The target is a helix-turn-helix transcriptional regulator from Escherichia coli.

Target sequence: MSTSQLMLIEQVESLLHESLESVSERNRHVLLEVGIEKIQQLKHILLPPRNKKDCRDGIRTQRESCGLSTAELATLLGVDEETIIQWENGKAEPLASQVIPLANILDCDPMWLLTSFHSDTTKES

Starting binder sequence: SGRFEKERLEKAKSLHKELRKALDAGDAKKAIIPFLEIMQVFLLIAIDQTDSPEERAYYTRNFLAASEIIRYLENN

In silico complex, binder last:
């Protein structure tokens, strides 16, 4: 386990070093892709299993769980902050093309987001 | 934003020295935090430079994932 963690970091260390010694945009882009893979692998190894966050309680709850303000989420999606507020208050719903990016940012199943906007029935736990 | 890149990169160079030292000692726990903090430097640079909302969301999510791991390790 700790040997596995060391190998993950060793695999990217020389690219980190090269990216710090050079102003190469190409090296930085490659570092981001490889380094992000290592971040995700470390998350999987080290963090307790995150039961899939259940977006049944809506976008606001999930956004706050991720530590994002309405302004930050709006910036990430390329929409006005008022658009986020309208989604959270149930006054509007995301377009189908926006649901996948939204679910990716909130780290949740897009089907839960779709269900949340289209369900008016009493919840069954 | 480009004005702060140089300061961020100098911090990352200091963190790399800590990372190299921990890797040489075979200490995984001591290597993970400086590795994640270096990645956060490059993620912030990428967030500042991209015009793509999709790329910005991708980089920000991974910045936050790194923060979550660091907080976990510092608390456990």
């Amino acid at each position: 386990m700790s040997t596995s963690q060391l190998m993950l970091i060793e695999q990217v260390e020389s690219l980190l070093h090269e990216s710090l010694e050079s102003v190469s945009e190409r090296n930085r882009h490659v570092l981001l892709e490889v380094g992000i893979e290592k971040i995700q692998q470390l998350k999987h190894i080290l963090l307790p299993p995150r039961n899939k966050k259940d977006c049944r309680d809506g976008i606001r709850t999930q956004r706050e769980s991720c530590g994002l303000s309405t302004a930050e989420l709006a910036t990430l999606l390329g929409v006005d902050e008022e658009t986020i507020i309208q989604w959270e208050n149930g006054k509007a719903e995301p377009l189908a093309s926006q649901v996948i990016p939204l679910a990716n940012i909130l780290d949740c199943d897009p089907m839960w987001l779709l269900t949340s906007f289209h369900s008016d029935t009493t919840k069954e736990s | 934003s480009g004005r702060f890149e140089k300061e961020r990169l100098e911090k990352a160079k200091s963190l790399h020295k800590e990372l190299r030292k921990a890797l040489d000692a075979g200490d995984a726990k001591k290597a993970i935090i400086p590795f994640l903090e270096i990645m956060q430097v490059f993620l912030l640079i990428a967030i500042d430079q991209t015009d793509s909302p999709e790329e910005r969301a991708y980089y920000t999510r991974n910045f936050l994932a790194a923060s979550e791991i660091i907080r976990y390790l510092e608390n456990n």

Every structure and outcome here comes from computer prediction, with nothing measured in the lab.

## Trial 1: Positions 19, 23 and 68

L19F/L23F/E68K leaves predicted affinity level with the starting design, which remains the baseline. On the binder's first helix, Phe19 trades the target's Ile9 for Val12, Glu13 and Leu16, while Phe23 keeps leucine's partners. Lys68, on the third helix, exchanges packing against target Leu47 for a salt bridge to Asp107. Binder His16 loses its hydrogen bond to target Glu13, so gains and losses may cancel.

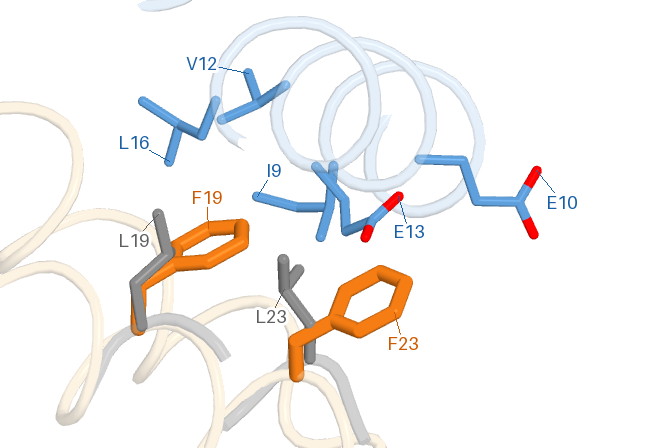
L23F and L19F near target Ile9, Glu13 and Leu16, with old side chains in gray, new ones in orange and target residues in blue. Each close-up shows one of several predicted models, with close polar atoms joined by dashes; only those that persist from model to model count as bonds in the text.

## Trial 2: Positions 17 and 43

K17P/L43F is expected to enhance affinity, and both swaps enter the baseline. On the second helix, Phe43 keeps leucine's contacts with target Leu32 and Ile36 and adds Ile39. Position 17 makes no lasting target contact as either residue. A broader ring covering more hydrophobic surface is a plausible explanation, although the proline could contribute indirectly by reshaping the first helix.

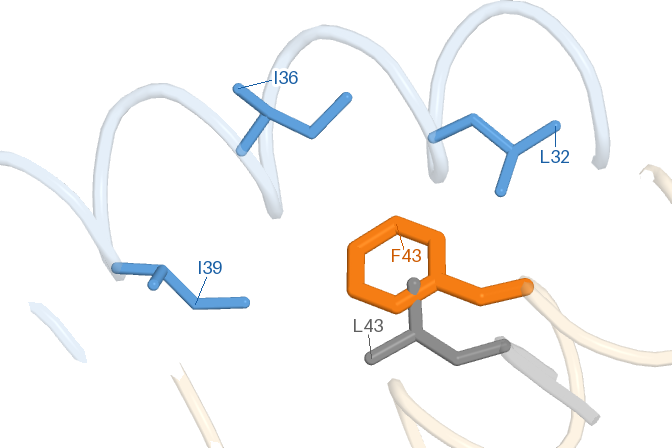
L43F with target Leu32, Ile36 and Ile39.

## Trial 3: Positions 16, 32 and 65

With H16Y/I32T/A65V, computed binding goes up, and all three are carried forward. Tyr16 preserves histidine's hydrogen bond to target Glu13 and its packing on His17 and Leu20, while also reaching Leu16. Thr32 gives up isoleucine's packing for a hydrogen bond to target Gln5. Val65 rests against target Ile39 and Lys43, which alanine only grazed. Any of these could account for the gain.

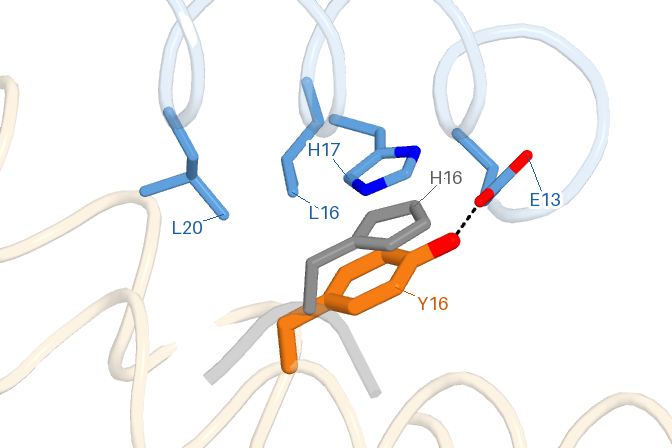
H16Y among target Glu13, Leu16, His17 and Leu20.

## Trial 4: Positions 49, 64 and 68

Q49R/L64A/E68Q makes no real difference to predicted affinity, so the baseline stands. Arg49 forms a salt bridge with target Glu25 but sits near the like-charged Arg28. Ala64 largely lets go of target Ile105, and Gln68 moves from target Leu47 and Arg50 to Cys66. The surrendered contacts seem either dispensable or offset by the new ones.

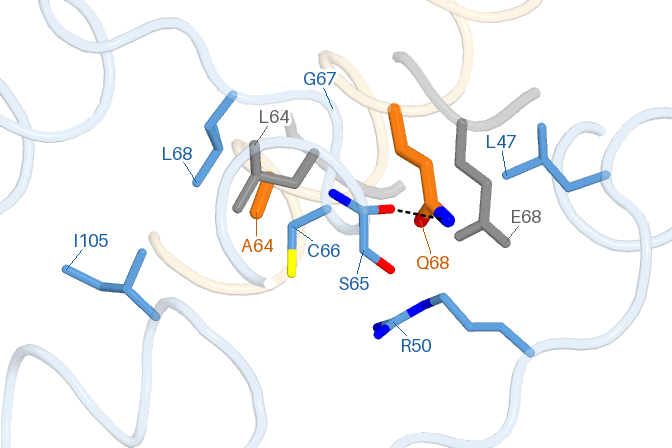
E68Q and L64A with target residues including Leu47, Arg50, Cys66 and Ile105.

## Trial 5: Positions 18, 35 and 71

Predicted affinity is much lower with E18D/F35L/R71K, and the swaps are dropped. Binder Phe35 spans target Ile9, Val12, Leu16 and Leu42, whereas leucine reaches only the first two. Lys71 loses arginine's hydrogen bond to the backbone of target Ser65, and position 18 stays off the interface. Thinner hydrophobic packing and the missing bond are both reasonable suspects.

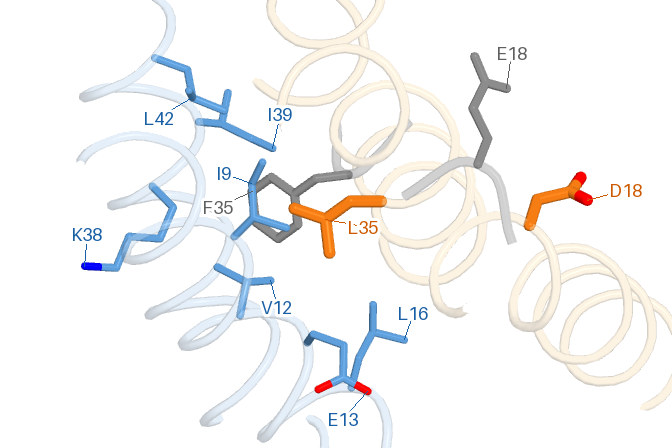
F35L and E18D, shown with target residues including Ile9, Val12, Leu16 and Leu42.

## Trial 6: Positions 48 and 68

Computed binding holds steady under D48M/E68Q, leaving the baseline unchanged. Met48 only brushes target Thr75, where aspartate had no stable contact. Gln68 again gives up glutamate's salt bridge to target Arg50, suggesting that this charge pair contributes little.

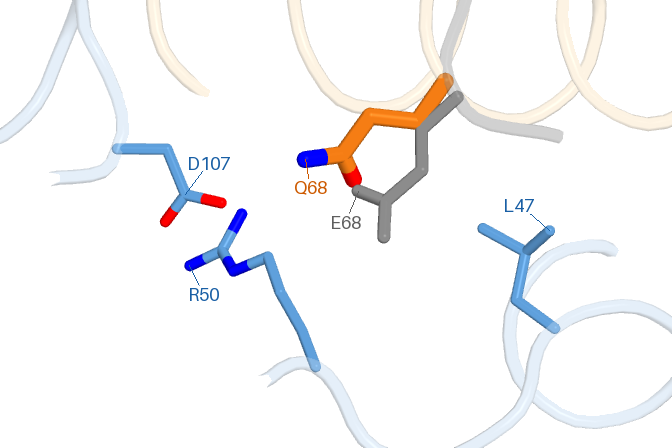
E68Q near target Leu47, Arg50 and Asp107.

## Trial 7: Positions 44, 49 and 58

L44R/Q49L/Y58W has little effect on predicted affinity and is not kept. Binder positions 44 and 49 go from marginal contact to none that lasts. Trp58 lies against target Ile36 just as tyrosine did, so the larger ring finds no additional partner.

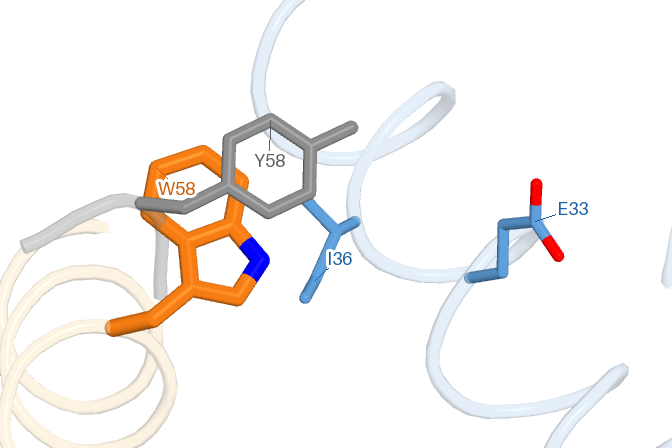
Y58W beside target Glu33 and Ile36.

## Trial 8: Positions 57 and 65

After A57V/V65R, predicted affinity is about the same, and so the baseline stays. Position 57 remains at the fringe. Arg65 keeps valine's packing on target Ile39 and Lys43 and adds Gln40, but brings a positive charge close to Lys43. Binder Glu68 gains a salt bridge to that lysine, while binder Asn62 loses its hydrogen bond to Gln40. These effects may balance.

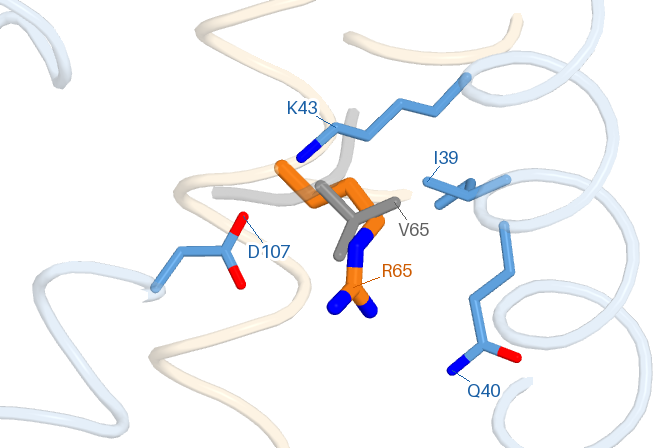
V65R with target Ile39, Gln40, Lys43 and Asp107.

## Trial 9: Positions 28, 58 and 72

A28I/Y58K/Y72F is expected to reduce affinity and is set aside. Ile28 touches the same target residues as alanine (Ser2, Gln5 and Leu6), but nearby binder Thr32 loses its hydrogen bond to Gln5, perhaps through crowding. Phe72 keeps target Leu47 but loses Pro48. Lys58 retains target Ile36 and adds a salt bridge to Glu33, apparently not enough to compensate.

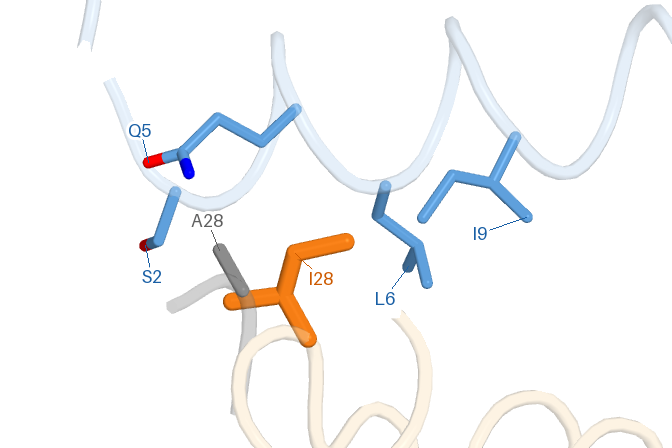
A28I against target Ser2, Gln5, Leu6 and Ile9.

## Trial 10: Positions 12 and 57

Computed binding goes down with A12S/A57E, so neither swap is retained. Ser12 skims target Leu20 as alanine did, and Glu57 loses a faint contact with target Leu76. Elsewhere the binder even gains hydrogen bonds to target Thr75. The contacts do not explain this decline.

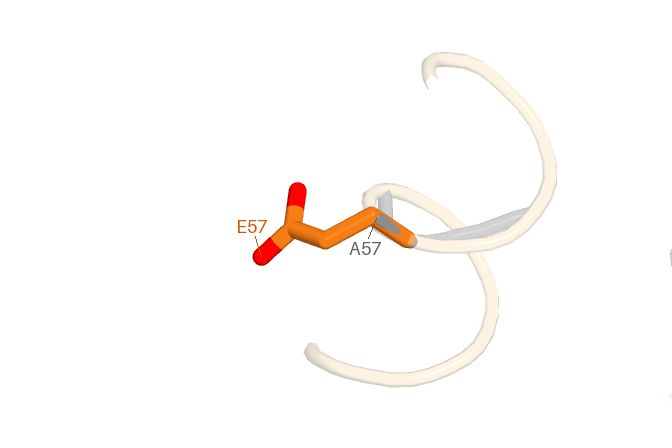
A57E, with the old binder overlaid on the new pose and no target residue close enough to draw.

## Trial 11: Positions 42 and 60

F42Q/T60F leaves computed binding essentially unchanged, and the baseline is kept. Gln42 hydrogen-bonds to target Ser19 and Arg28, where phenylalanine packed, and holds on to Leu31 while losing Leu20. Phe60 extends threonine's contact with target Leu76 to Leu68 and Ile105. Either the partly polar site around position 42 accepts glutamine, or the new ring at 60 masks a loss.

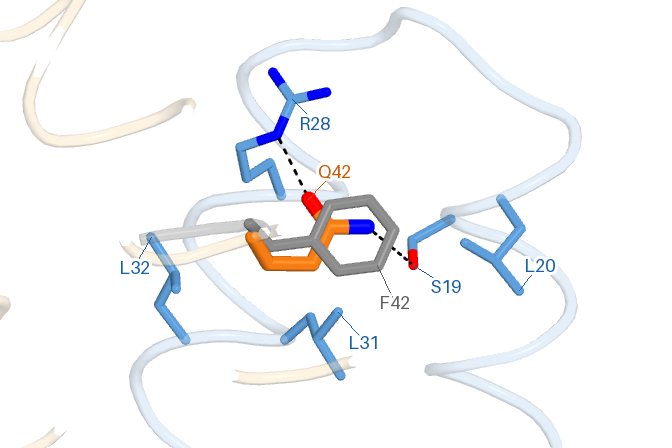
F42Q among target Ser19, Leu20, Arg28, Leu31 and Leu32.

## Trial 12: Positions 16 and 36

Y16V/L36W sends computed binding sharply down and is discarded. Val16 merely touches target Glu13, losing tyrosine's hydrogen bond and its packing on Leu16, His17 and Leu20. Trp36 meets target Lys43 and His118 instead of Ile39. The binder also docks differently, which could reflect a lost anchor at 16, excess bulk at 36, or both.

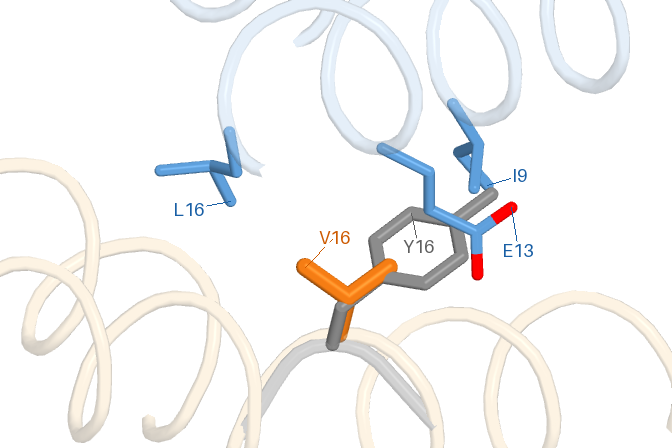
Y16V near target Ile9, Glu13 and Leu16, with the old binder overlaid on the new pose.

## Trial 13: Positions 12 and 73

For A12E/L73I, predicted affinity is far lower, and the baseline stays in place. Glu12 presses against target Leu20, which alanine hardly reached, and binder Lys13 loses its contact there. Position 73 only grazes target Leu46 either way. A carboxylate against a hydrophobic side chain may be costly, though the effect of Ile73 cannot be separated.

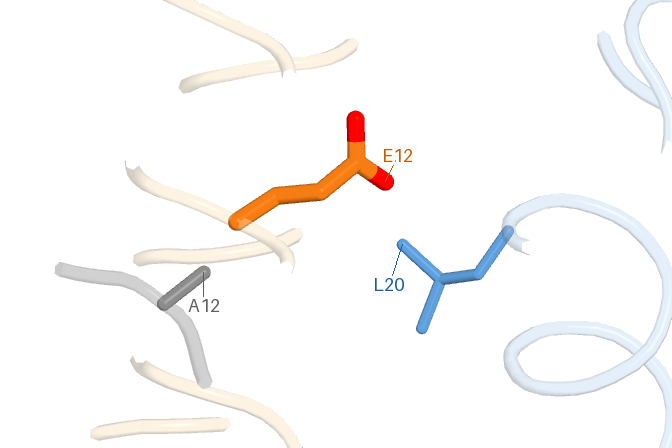
A12E next to target Leu20.

## Trial 14: Positions 28 and 65

A28W/V65H lowers predicted affinity and is not adopted. Trp28 adds target Leu46 to alanine's contacts, yet binder Thr32 again loses its bond to target Gln5, and binder Phe35 loses target Leu42. His65 keeps target Lys43 but not Ile39. As in trial 9, bulk at 28 may disturb neighboring contacts.

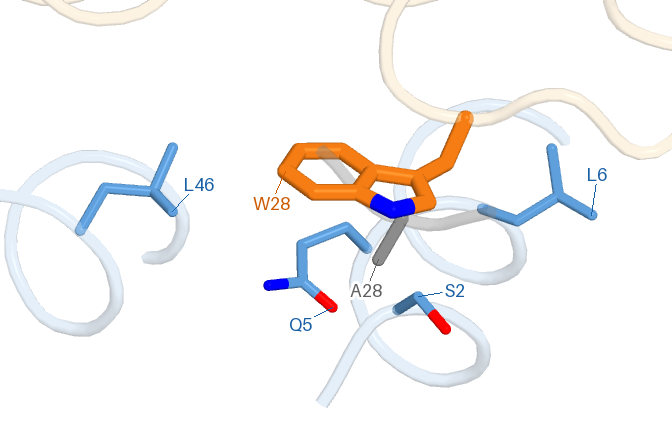
A28W with target Ser2, Gln5, Leu6 and Leu46.

## Trial 15: Positions 12, 16 and 42

A12F/Y16A/F42I is expected to reduce affinity greatly, so the baseline is retained. Ala16 loses all of tyrosine's contacts. Phe12 covers two of those target residues, Leu16 and Leu20, but cannot supply the hydrogen bond to Glu13. Ile42 keeps target Leu31 and adds Leu32, while losing Ser19, Leu20 and Arg28. Together with trial 12, this points toward Tyr16 as an anchor, though neither trial isolates it.

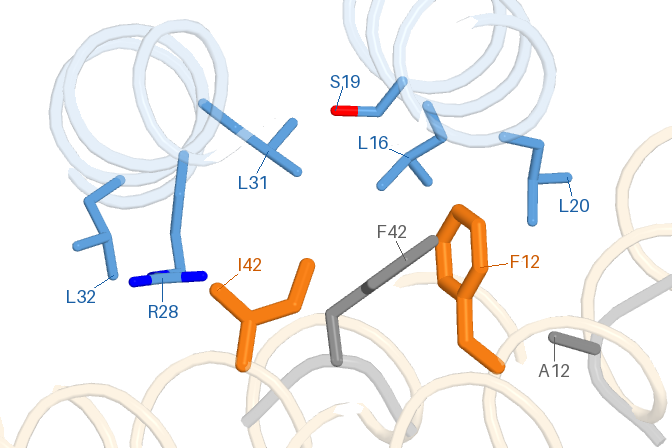
F42I and A12F with target residues including Leu16, Leu20, Leu31 and Leu32.

## Trial 16: Positions 13, 28 and 71

Computed binding goes down steeply with K13V/A28Y/R71K, and none of the swaps is kept. Val13 preserves lysine's contact with target Leu20. Tyr28 loses target Gln5, as does binder Thr32, and binder Arg20 loses its salt bridge to target Glu10. Lys71 again fails to bond to the target's Ser65 backbone. Both the enlarged residue at 28 and the missing arginine echo earlier declines.

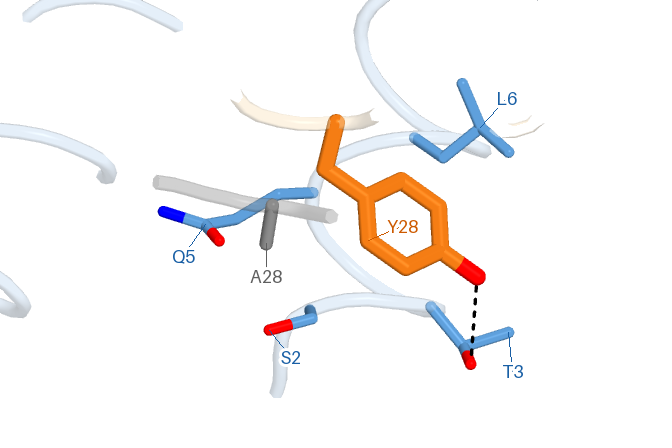
A28Y near target Ser2, Thr3, Gln5 and Leu6.

## What the target wants

The design from trial 3, carrying K17P/L43F and H16Y/I32T/A65V, has the best predicted binding overall, with a confidently modelled interface.

Final binder sequence: SGRFEKERLEKAKSLYPELRKALDAGDAKKATIPFLEIMQVFFLIAIDQTDSPEERAYYTRNFLVASEIIRYLENN

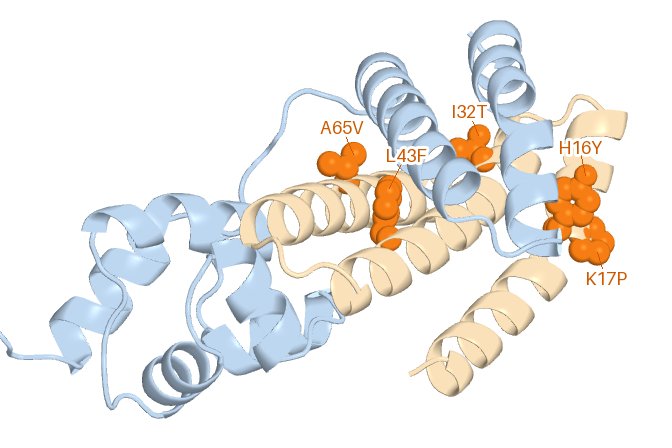
The whole final complex, with the target in pale blue, the binder in pale orange and side chains changed from the start as orange spheres.

The predictions favor broad hydrophobic coverage from the binder's second helix, with Phe35 across target Ile9, Val12, Leu16 and Leu42, and Phe43 across Leu32, Ile36 and Ile39. They also favor binder Tyr16, which combines a ring against target Leu16, His17 and Leu20 with a hydrogen bond to Glu13. Around these, the best design pairs binder Arg20 with target Glu10 and Glu13, Thr32 with target Gln5, Val65 with target Ile39 and Lys43, and Arg71 with the target's Ser65 backbone.

Binder positions 49 and 68 appear tolerant, and new salt bridges there bring no net predicted gain. The predictions favor keeping alanine at 12 and 28, and avoiding small residues at 16, leucine at 35, tryptophan at 36 and lysine at 71. Because every trial combines swaps, these preferences are inferences, firmest where a pattern repeats, as at 12, 16, 28 and 71.